Designing a minibinder against a glucose/sorbosone dehydrogenase domain-containing protein

The surface this binder covers is mostly strands and loops, with arginines scattered among aromatic and aliphatic side chains. It belongs to a glucose/sorbosone dehydrogenase domain-containing protein from Hyphomicrobiales. All structures and outcomes here are computed predictions that no experiment has checked.

Target sequence: MRPLAGILGTAWLAFAAGCGTAEARAIRCLFTEPSAILIWRPAARSLTIEDPVTDYPNVRRETVRPVTARRLARGRIDLVAPDGRVLLQLTRDGRGSDGMSDRRYPYSAGNPREQNRDGGCFPVS

Starting binder, 66 residues: DEEEEEELDAAEIAEFISDDLDSYSEAEVKEIDAYFYFMLILYKNKNPESIEEAYQKYIEILEEAQ

This is the structural model for those sequences.
């Protein structure tokens, strides 16, 4: 909406807003053992990594920007940090798990930095 | 190996997020987060008073989601 700003910055936001009038989505991922919440915001090209446990009641939070989404075989997407590390793995297979409940989530997820492939993700607004 | 890496553009990402897959409602997200938060505290905190605090927070979140 803002007609100001440098064209590059506006173009980046326009890509996010280029989904038309739809709200920007985030993908929220839940992991257990070790505990983590990862939040991918494609419009911002960011991945926020939250640790709600180590310093409880304080939540440790780190945001990596930019992240690049790369498609692999079998419908997997990897989110890659600027240094080339894979931070989040996603597959839209309806088999996501949070490791604590019987819920199933639209995406299964991996957190390779913690060697955890048993996460589940769902879209949020 | 058999996996190829291709960077996705914005349109491909939008398709992966899929317009056909409804976003979870704010209430559903709060309920999931409340349960997840409560269970994390149970796993990591063995102090009975901290467990009670986590349970009360869980109930508060559920009541807001209702």
């Amino acid at each position: 909406m803002r007609p100001l700003a440098g064209i590059l910055g506006t173009a980046w936001l326009a890509f996010a807003a280029g989904c038309g009038t739809a709200e920007a989505r985030a993908i929220r991922c839940l992991f257990t053992e070790p505990s983590a919440i990862l939040i991918w915001r494609p419009a911002a090209r960011s991945l926020t990594i939250e640790d709600p446990v180590t310093d409880y009641p304080n939540v440790r939070r780190e945001t990596v920007r930019p992240v690049t989404a790369r498609r692999l075989a079998r419908g997997r997407i990897d989110l890659v940090a600027p240094d080339g590390r894979v931070l989040l793995q996603l597959t839209r297979d309806g088999r996501g798990s949070d490791g604590m409940s019987d819920r199933r989530y639209p995406y299964s997820a991996g957190n390779p930095r913690e060697q955890n492939r048993d996460g589940g993700c769902f879209p949020v607004s | 190996d058999e996996e190829e890496e291709e960077e996705l553009d914005a349109a491909e990402i939008a398709e992966f997020i899929s317009d056909d897959l409804d976003s979870y409602s704010e209430a559903e997200v709060k309920e999931i987060d409340a349960y997840f938060y409560f269970m994390l505290i149970l796993y990591k905190n063995k102090n009975p008073e901290s467990i009670e605090e986590a349970y009360q927070k869980y109930i508060e979140i559920l009541e807001e989601a209702q």

The binder's acidic N-terminal tail runs beside the target's strand at Ala69 to Arg71. Its first helix sits near the target's Trp40, a connecting loop passes the target's Arg25 and Pro123, and its second helix reaches toward the target's Met100 and Tyr56. A third helix follows. Each trial makes substitutions in the best design so far and is compared with it.

The first trial changes Glu3 to Asp and Glu5 to Asp in the tail, and the complex is predicted to be about equally stable. The glutamates form salt bridges with the target's Arg76 and Arg70, respectively. The shorter aspartates keep the charge but lose both bridges, which suggests these pairings contribute little. The starting design stays.

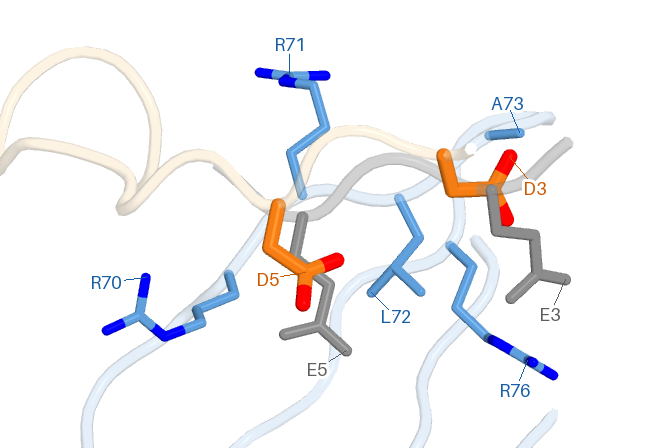
Glu3 to Asp and Glu5 to Asp near the target's Arg70, Leu72 and Arg76, with old side chains gray, new ones orange and target residues blue. Dashes in these pictures mark polar contacts in a single prediction; a bond that most other predictions lack is treated as absent in the text.

For Glu7 to Leu with Leu40 to Tyr, the predicted binding outlook is neutral. Glu7 in the tail rests on the target's Thr68, and Leu40 in the second helix on the target's Ser35 and Val53. The variant cannot be placed reliably, so its contacts are unknown, and it is set aside.

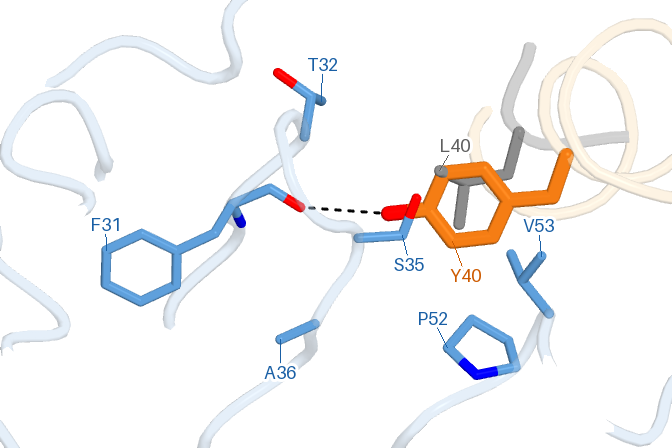
Leu40 to Tyr beside the target's Ser35, Pro52 and Val53.

The model gives Glu3 to Leu with Ser18 to Asp essentially unaltered binding. Leu3 makes no lasting contact, again giving up the bridge to the target's Arg76. In the connecting loop, Ser18's backbone hydrogen bonds to the target's Arg25, whereas Asp18 only grazes it despite the complementary charge. Neither substitution is kept.

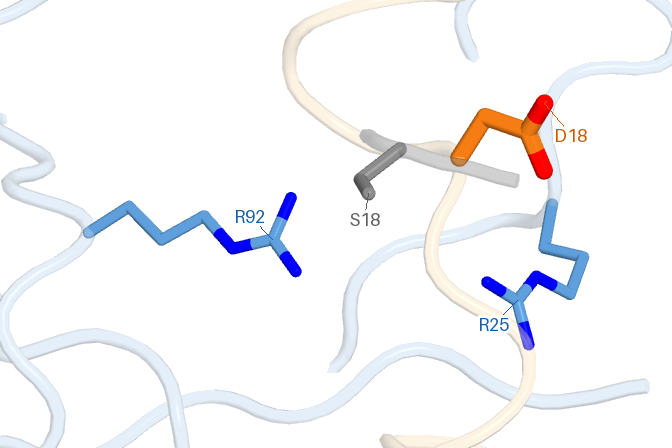
Ser18 to Asp near the target's Arg25 and Arg92.

With Glu6 to Tyr and Tyr24 to Ile, the modelled association seems to hold. Tyr6 keeps the backbone hydrogen bond to the target's Arg71 and adds packing against it. Tyr24, in the connecting loop, lies on the target's Pro106, Phe122 and Pro123 and pairs with the Pro123 backbone, while Ile24 retains only Phe122. The gain and loss may offset each other, and the starting design stays.

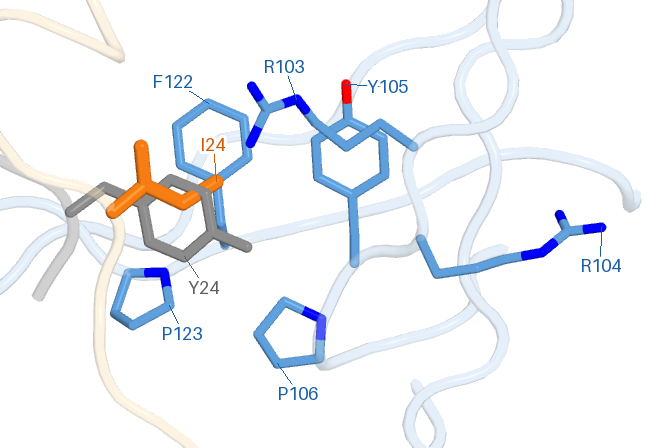
Tyr24 to Ile among the target's Pro106, Phe122 and Pro123.

The variant with Leu8 to Ala and Ile32 to Thr is predicted to bind about as strongly. Ala8 keeps the tail's backbone bond to the target's Ala69 but no longer reaches the target's Arg70, Arg71 or Ile77. In the second helix, Thr32 still rests on the target's Tyr105 and Phe122, and trades packing on the target's Arg103 for a hydrogen bond. Both are tolerated, but neither is carried forward.

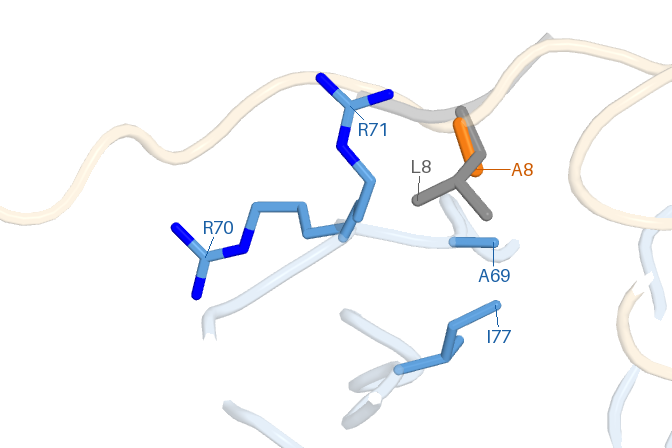
Leu8 to Ala beside the target's Ala69, Arg70, Arg71 and Ile77.

Introduced together, Glu3 to Ala and Glu6 to Gln are a neutral change for predicted binding. Both remove negative charge from the tail, where the original residues meet the target's Arg76 and Arg71. The variant's placement is too uncertain to say what replaces those contacts, and it is not kept.

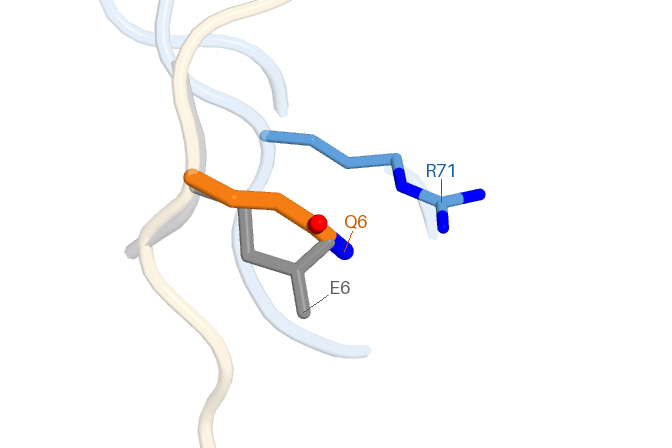
Glu6 to Gln next to the target's Arg71.

Following Leu8 to Met, Asp19 to Gly and Asp20 to Gly, the complex is predicted to be much more stable. Met8 touches the same target residues as leucine. The two loop aspartates make almost no contact, whereas Gly19 forms a backbone hydrogen bond to the target's Arg92 and Gly20 brushes it. The binder's Ile17 also gains packing on the target's Trp40. Glycine allows backbone angles that other residues resist, so the loop may settle closer, though no substitution is tested alone. This becomes the best design so far.

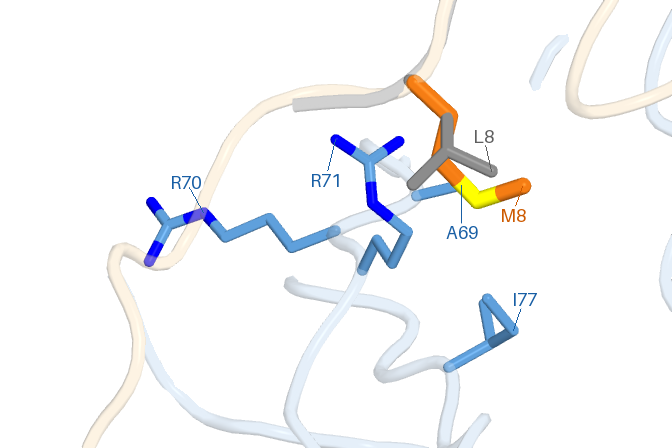
Leu8 to Met against the target's Ala69, Arg70, Arg71 and Ile77.

The predicted outlook for Leu40 to Ala with Ile41 to Val is positive. Leu40 by now touches the target's Ser35, Pro52, Val53 and Met100, and Ala40 keeps only Val53. Val41 stays on the target's Tyr56. Meanwhile, the binder's Asn45 gains a hydrogen bond to the target's Val53 backbone, and the binder's Ser50 meets Tyr56. Smaller side chains may let the second helix fit this target loop more snugly. Both are carried forward.

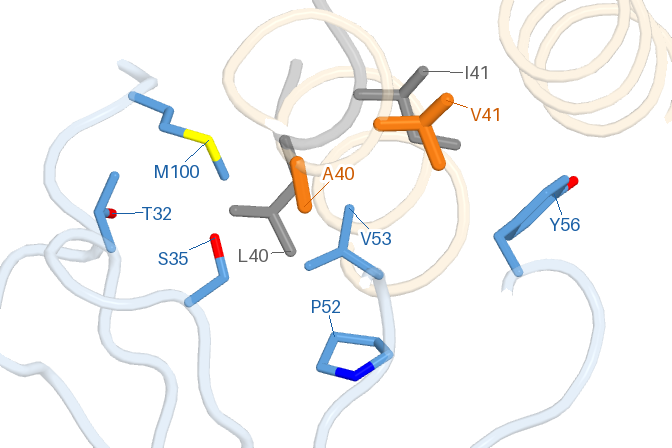
Leu40 to Ala and Ile41 to Val facing the target's Pro52, Val53 and Tyr56.

For Tyr24 to Leu with Ile32 to Ser, the model reports severely impaired binding. Leu24 touches the target's Arg103, Tyr105 and Phe122 but leaves Pro106 and Pro123, backbone bond included. Ser32 replaces packing with hydrogen bonds to Arg103 and Tyr105. Each position tolerated a substitution in an earlier design, so the cost may come from thinning the cover on this aromatic patch from both sides at once. The pair is dropped.

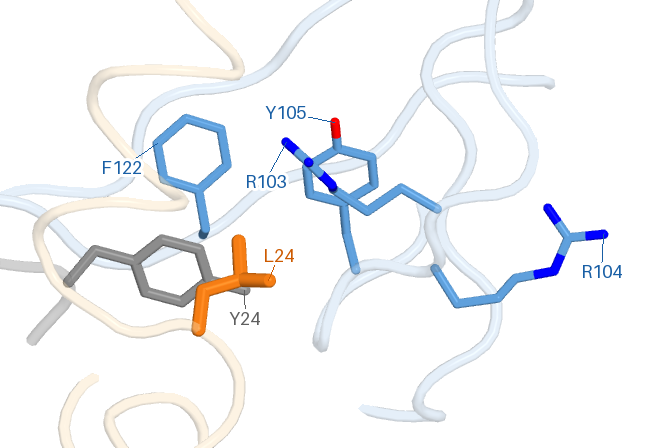
Tyr24 to Leu near the target's Arg103, Tyr105 and Phe122, with the old binder overlaid on the new pose.

With Phe16 to Tyr and Lys57 to Arg, the modelled association seems to deteriorate. Phe16, in the first helix, nestles among the target's Trp40, Ile77, Leu90, Arg92 and Tyr107. Tyr16 adds a hydrogen bond to the Arg92 backbone but loses Trp40, so the hydroxyl may pull the ring from its hydrophobic seat. Position 57, in the third helix, only skims the target's Tyr56 either way. Neither is kept.

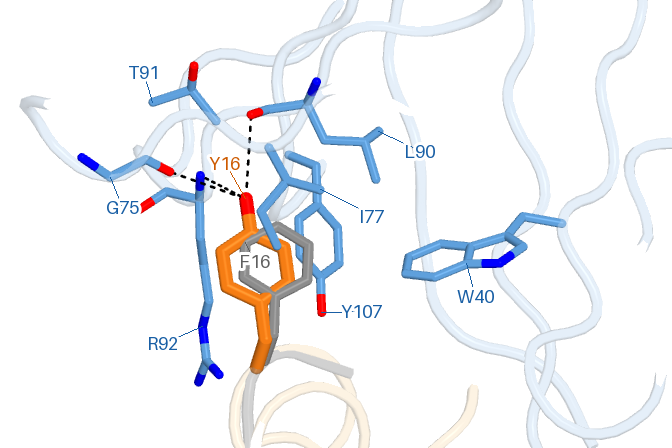
Phe16 to Tyr among the target's Trp40, Ile77, Leu90, Arg92 and Tyr107.

The variant with Phe16 to Leu, Asp22 to Ser and Asp33 to Asn is predicted to bind less strongly. Leu16 loses all of the ring's packing and keeps just a backbone bond to the target's Arg92. Asn33, in the second helix, turns a salt bridge with the target's Arg28 into a hydrogen bond, while loop position 22 remains marginal. Lost packing and lost charge could both matter, and the variant is discarded.

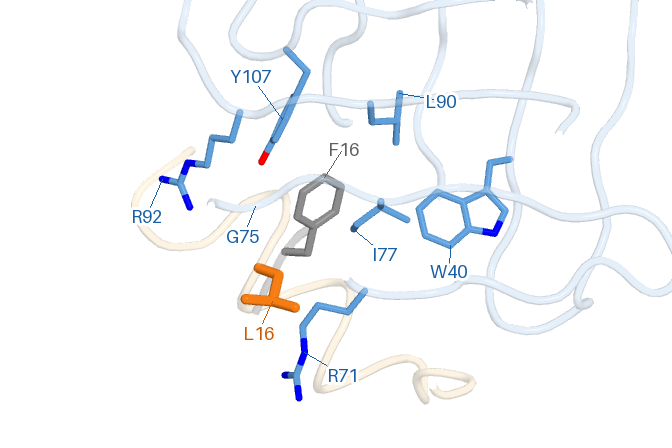
Phe16 to Leu among the target's Trp40, Ile77, Leu90 and Tyr107.

Together, Ile32 to Thr, Lys44 to Ile and Lys57 to Arg are a large setback for predicted binding. Ile32 sits on the target's Arg103, Tyr105 and Phe122, while both lysines make only glancing contact. No dependable pose emerges, and Thr32 was tolerated earlier, so the cause stays open. None is kept.

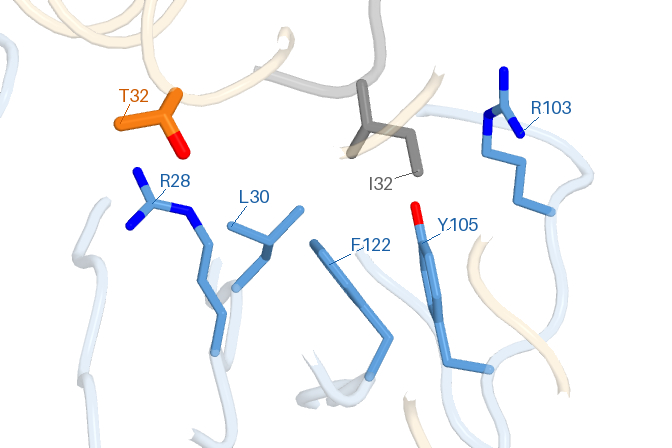
Ile32 to Thr near the target's Arg103, Tyr105 and Phe122, with the variant overlaid on the earlier design's pose.

Following Glu4 to Arg and Ile13 to Ala, the computed complex is less stable. Ala13, in the first helix, still touches the target's Trp40 and Pro42 but falls short of Ala69. Arg4 makes little contact, yet brings positive charge close to the target's Arg71. Thinner packing or repulsion could explain the result, and the pair is dropped.

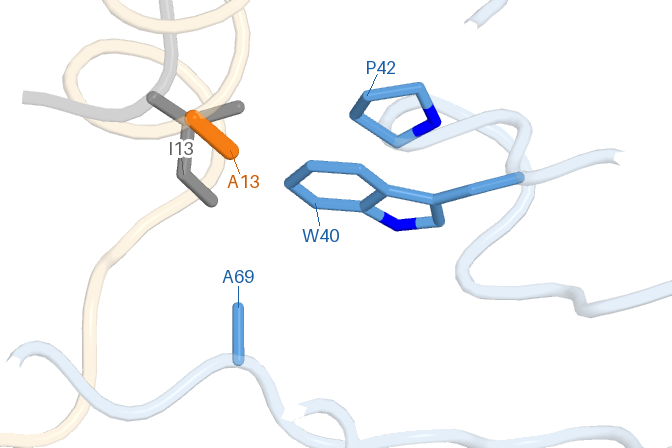
Ile13 to Ala beside the target's Trp40, Pro42 and Ala69.

For Glu6 to Phe with Ala54 to Ile, the predicted outlook is strongly negative. Phe6 preserves the backbone bond to the target's Arg71. In the third helix, Ala54 rests on the target's Tyr56, but Ile54 hardly meets it, and the binder's Asn45 and Ser50 lose their contacts too. Since position 6 accepted tyrosine earlier, crowding by the branched isoleucine is the likelier cause. Neither is kept.

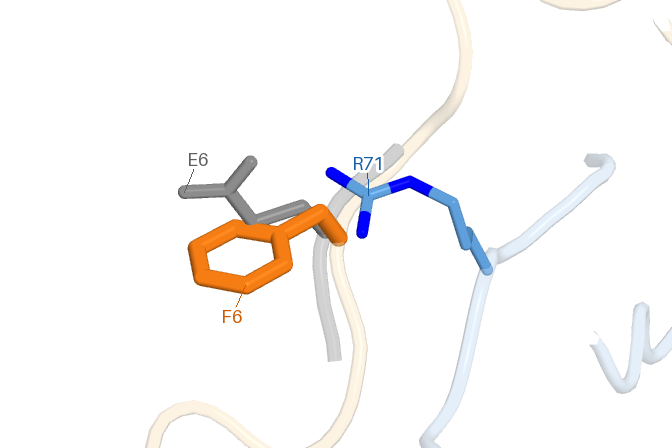
Glu6 to Phe next to the target's Arg71.

Modelling Ile17 to Trp with Phe36 to Ile gives greatly impaired binding. Trp17, in the first helix, keeps the target's Arg25 and Ile27 but loses Trp40, Pro42 and the backbone bonds to Arg25 and Tyr107. Phe36, in the second helix, covers the target's Leu30, Phe31, Ile37 and Met100, whereas Ile36 touches only Asp98. One side chain may be too large and the other too small, and both are discarded.

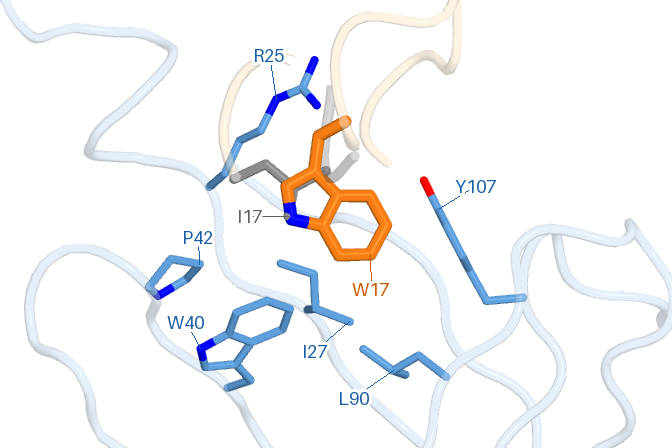
Ile17 to Trp among the target's Arg25, Ile27, Trp40 and Pro42.

With Leu21 to Ala, Ser23 to Asn and Ala54 to Lys, the modelled association seems to deteriorate sharply. In the connecting loop, Ala21 loses leucine's packing on the target's Arg92 and Tyr107 and its backbone bond to Arg25. Asn23 keeps a hydrogen bond to the target's Ser125 but not to Arg25. Lys54 still touches the target's Tyr56, though the binder's Asn45 again loses its bond. A loosened loop, added bulk at 54, or both may be responsible. None is kept.

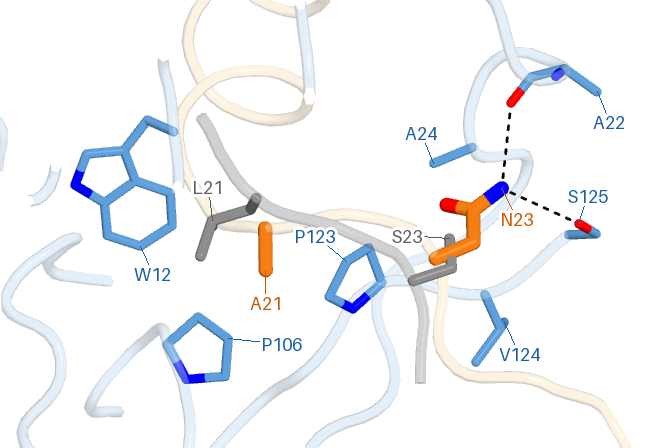
Leu21 to Ala and Ser23 to Asn near the target's Pro106, Pro123, Val124 and Ser125.

The variant with Ser23 to Ala and Lys44 to Phe is predicted to bind more strongly. Ala23 gives up hydrogen bonds to the target's Arg25 and Ser125 but stays on Val124. In the second helix, Lys44 only brushes the target's Val53, while Phe44 lies against the target's Thr32 and Glu33. The ring's new packing is a plausible source of the gain, though the substitutions are not tested separately. This becomes the best design so far.

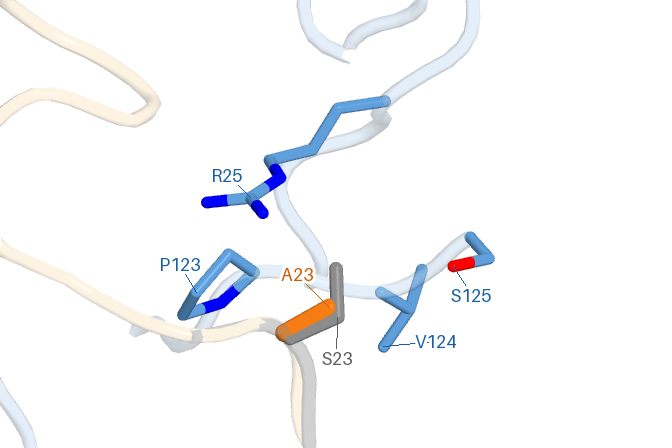
Ser23 to Ala beside the target's Arg25, Val124 and Ser125.

Introducing Glu5 to Asp, Glu6 to His and Ser18 to Gly is neutral for predicted binding. This time Asp5 keeps the salt bridge to the target's Arg70. His6 retains the backbone bond to the target's Arg71 and packs against it, while Gly18 loses most contact with the target's Arg25. These small exchanges are not carried forward.

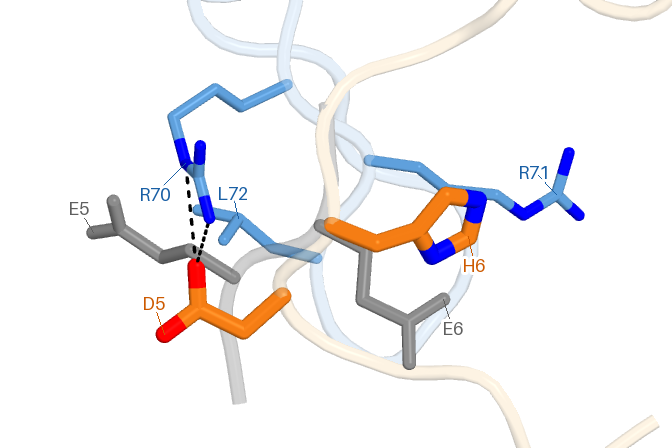
Glu5 to Asp and Glu6 to His along the target's Arg70, Arg71 and Leu72.

The best design overall carries Leu8 to Met, Asp19 to Gly, Asp20 to Gly, Ser23 to Ala, Leu40 to Ala, Ile41 to Val and Lys44 to Phe. It is predicted to bind far better than the starting design, with a confidently modelled interface.

Final binder: DEEEEEEMDAAEIAEFISGGLDAYSEAEVKEIDAYFYFMAVLYFNKNPESIEEAYQKYIEILEEAQ

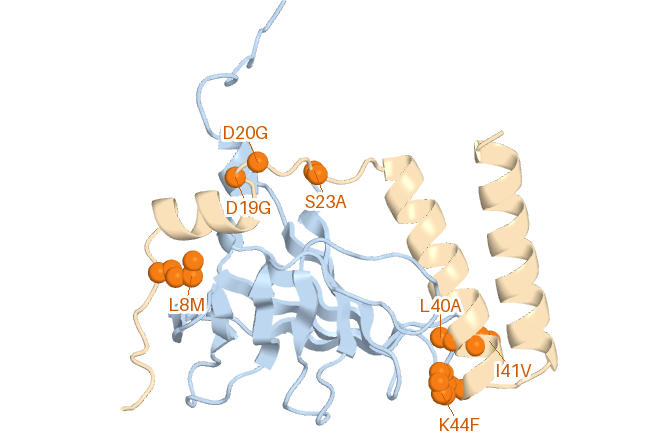
The whole final complex, with the target pale blue, the binder pale orange and side chains that differ from the start as orange spheres.

For this target, the predictions favor well-fitted hydrophobic side chains at the heart of the interface. The binder's Ile13, Phe16 and Ile17 surround the target's Trp40, and its Leu21 lies on the target's Arg92 and Tyr107. Its Tyr24 and Ile32 share the target's Phe122, and its Phe36 covers the target's Leu30 and Phe31. The binder's Asp33 adds a salt bridge to the target's Arg28.

Around this core, the predictions favor glycines at binder positions 19 and 20, small residues at 40, 41 and 54, and Phe44 alongside Ala23. The tail pairs with the target through its backbone and accepts varied side chains at 3, 5, 6 and 8. Since substitutions always came in groups, each single preference is an inference. On that evidence, the changes to avoid are replacing Phe16, adding bulk at 17 or 54, shrinking 13, 21 or 36, and trimming 24 and 32 together.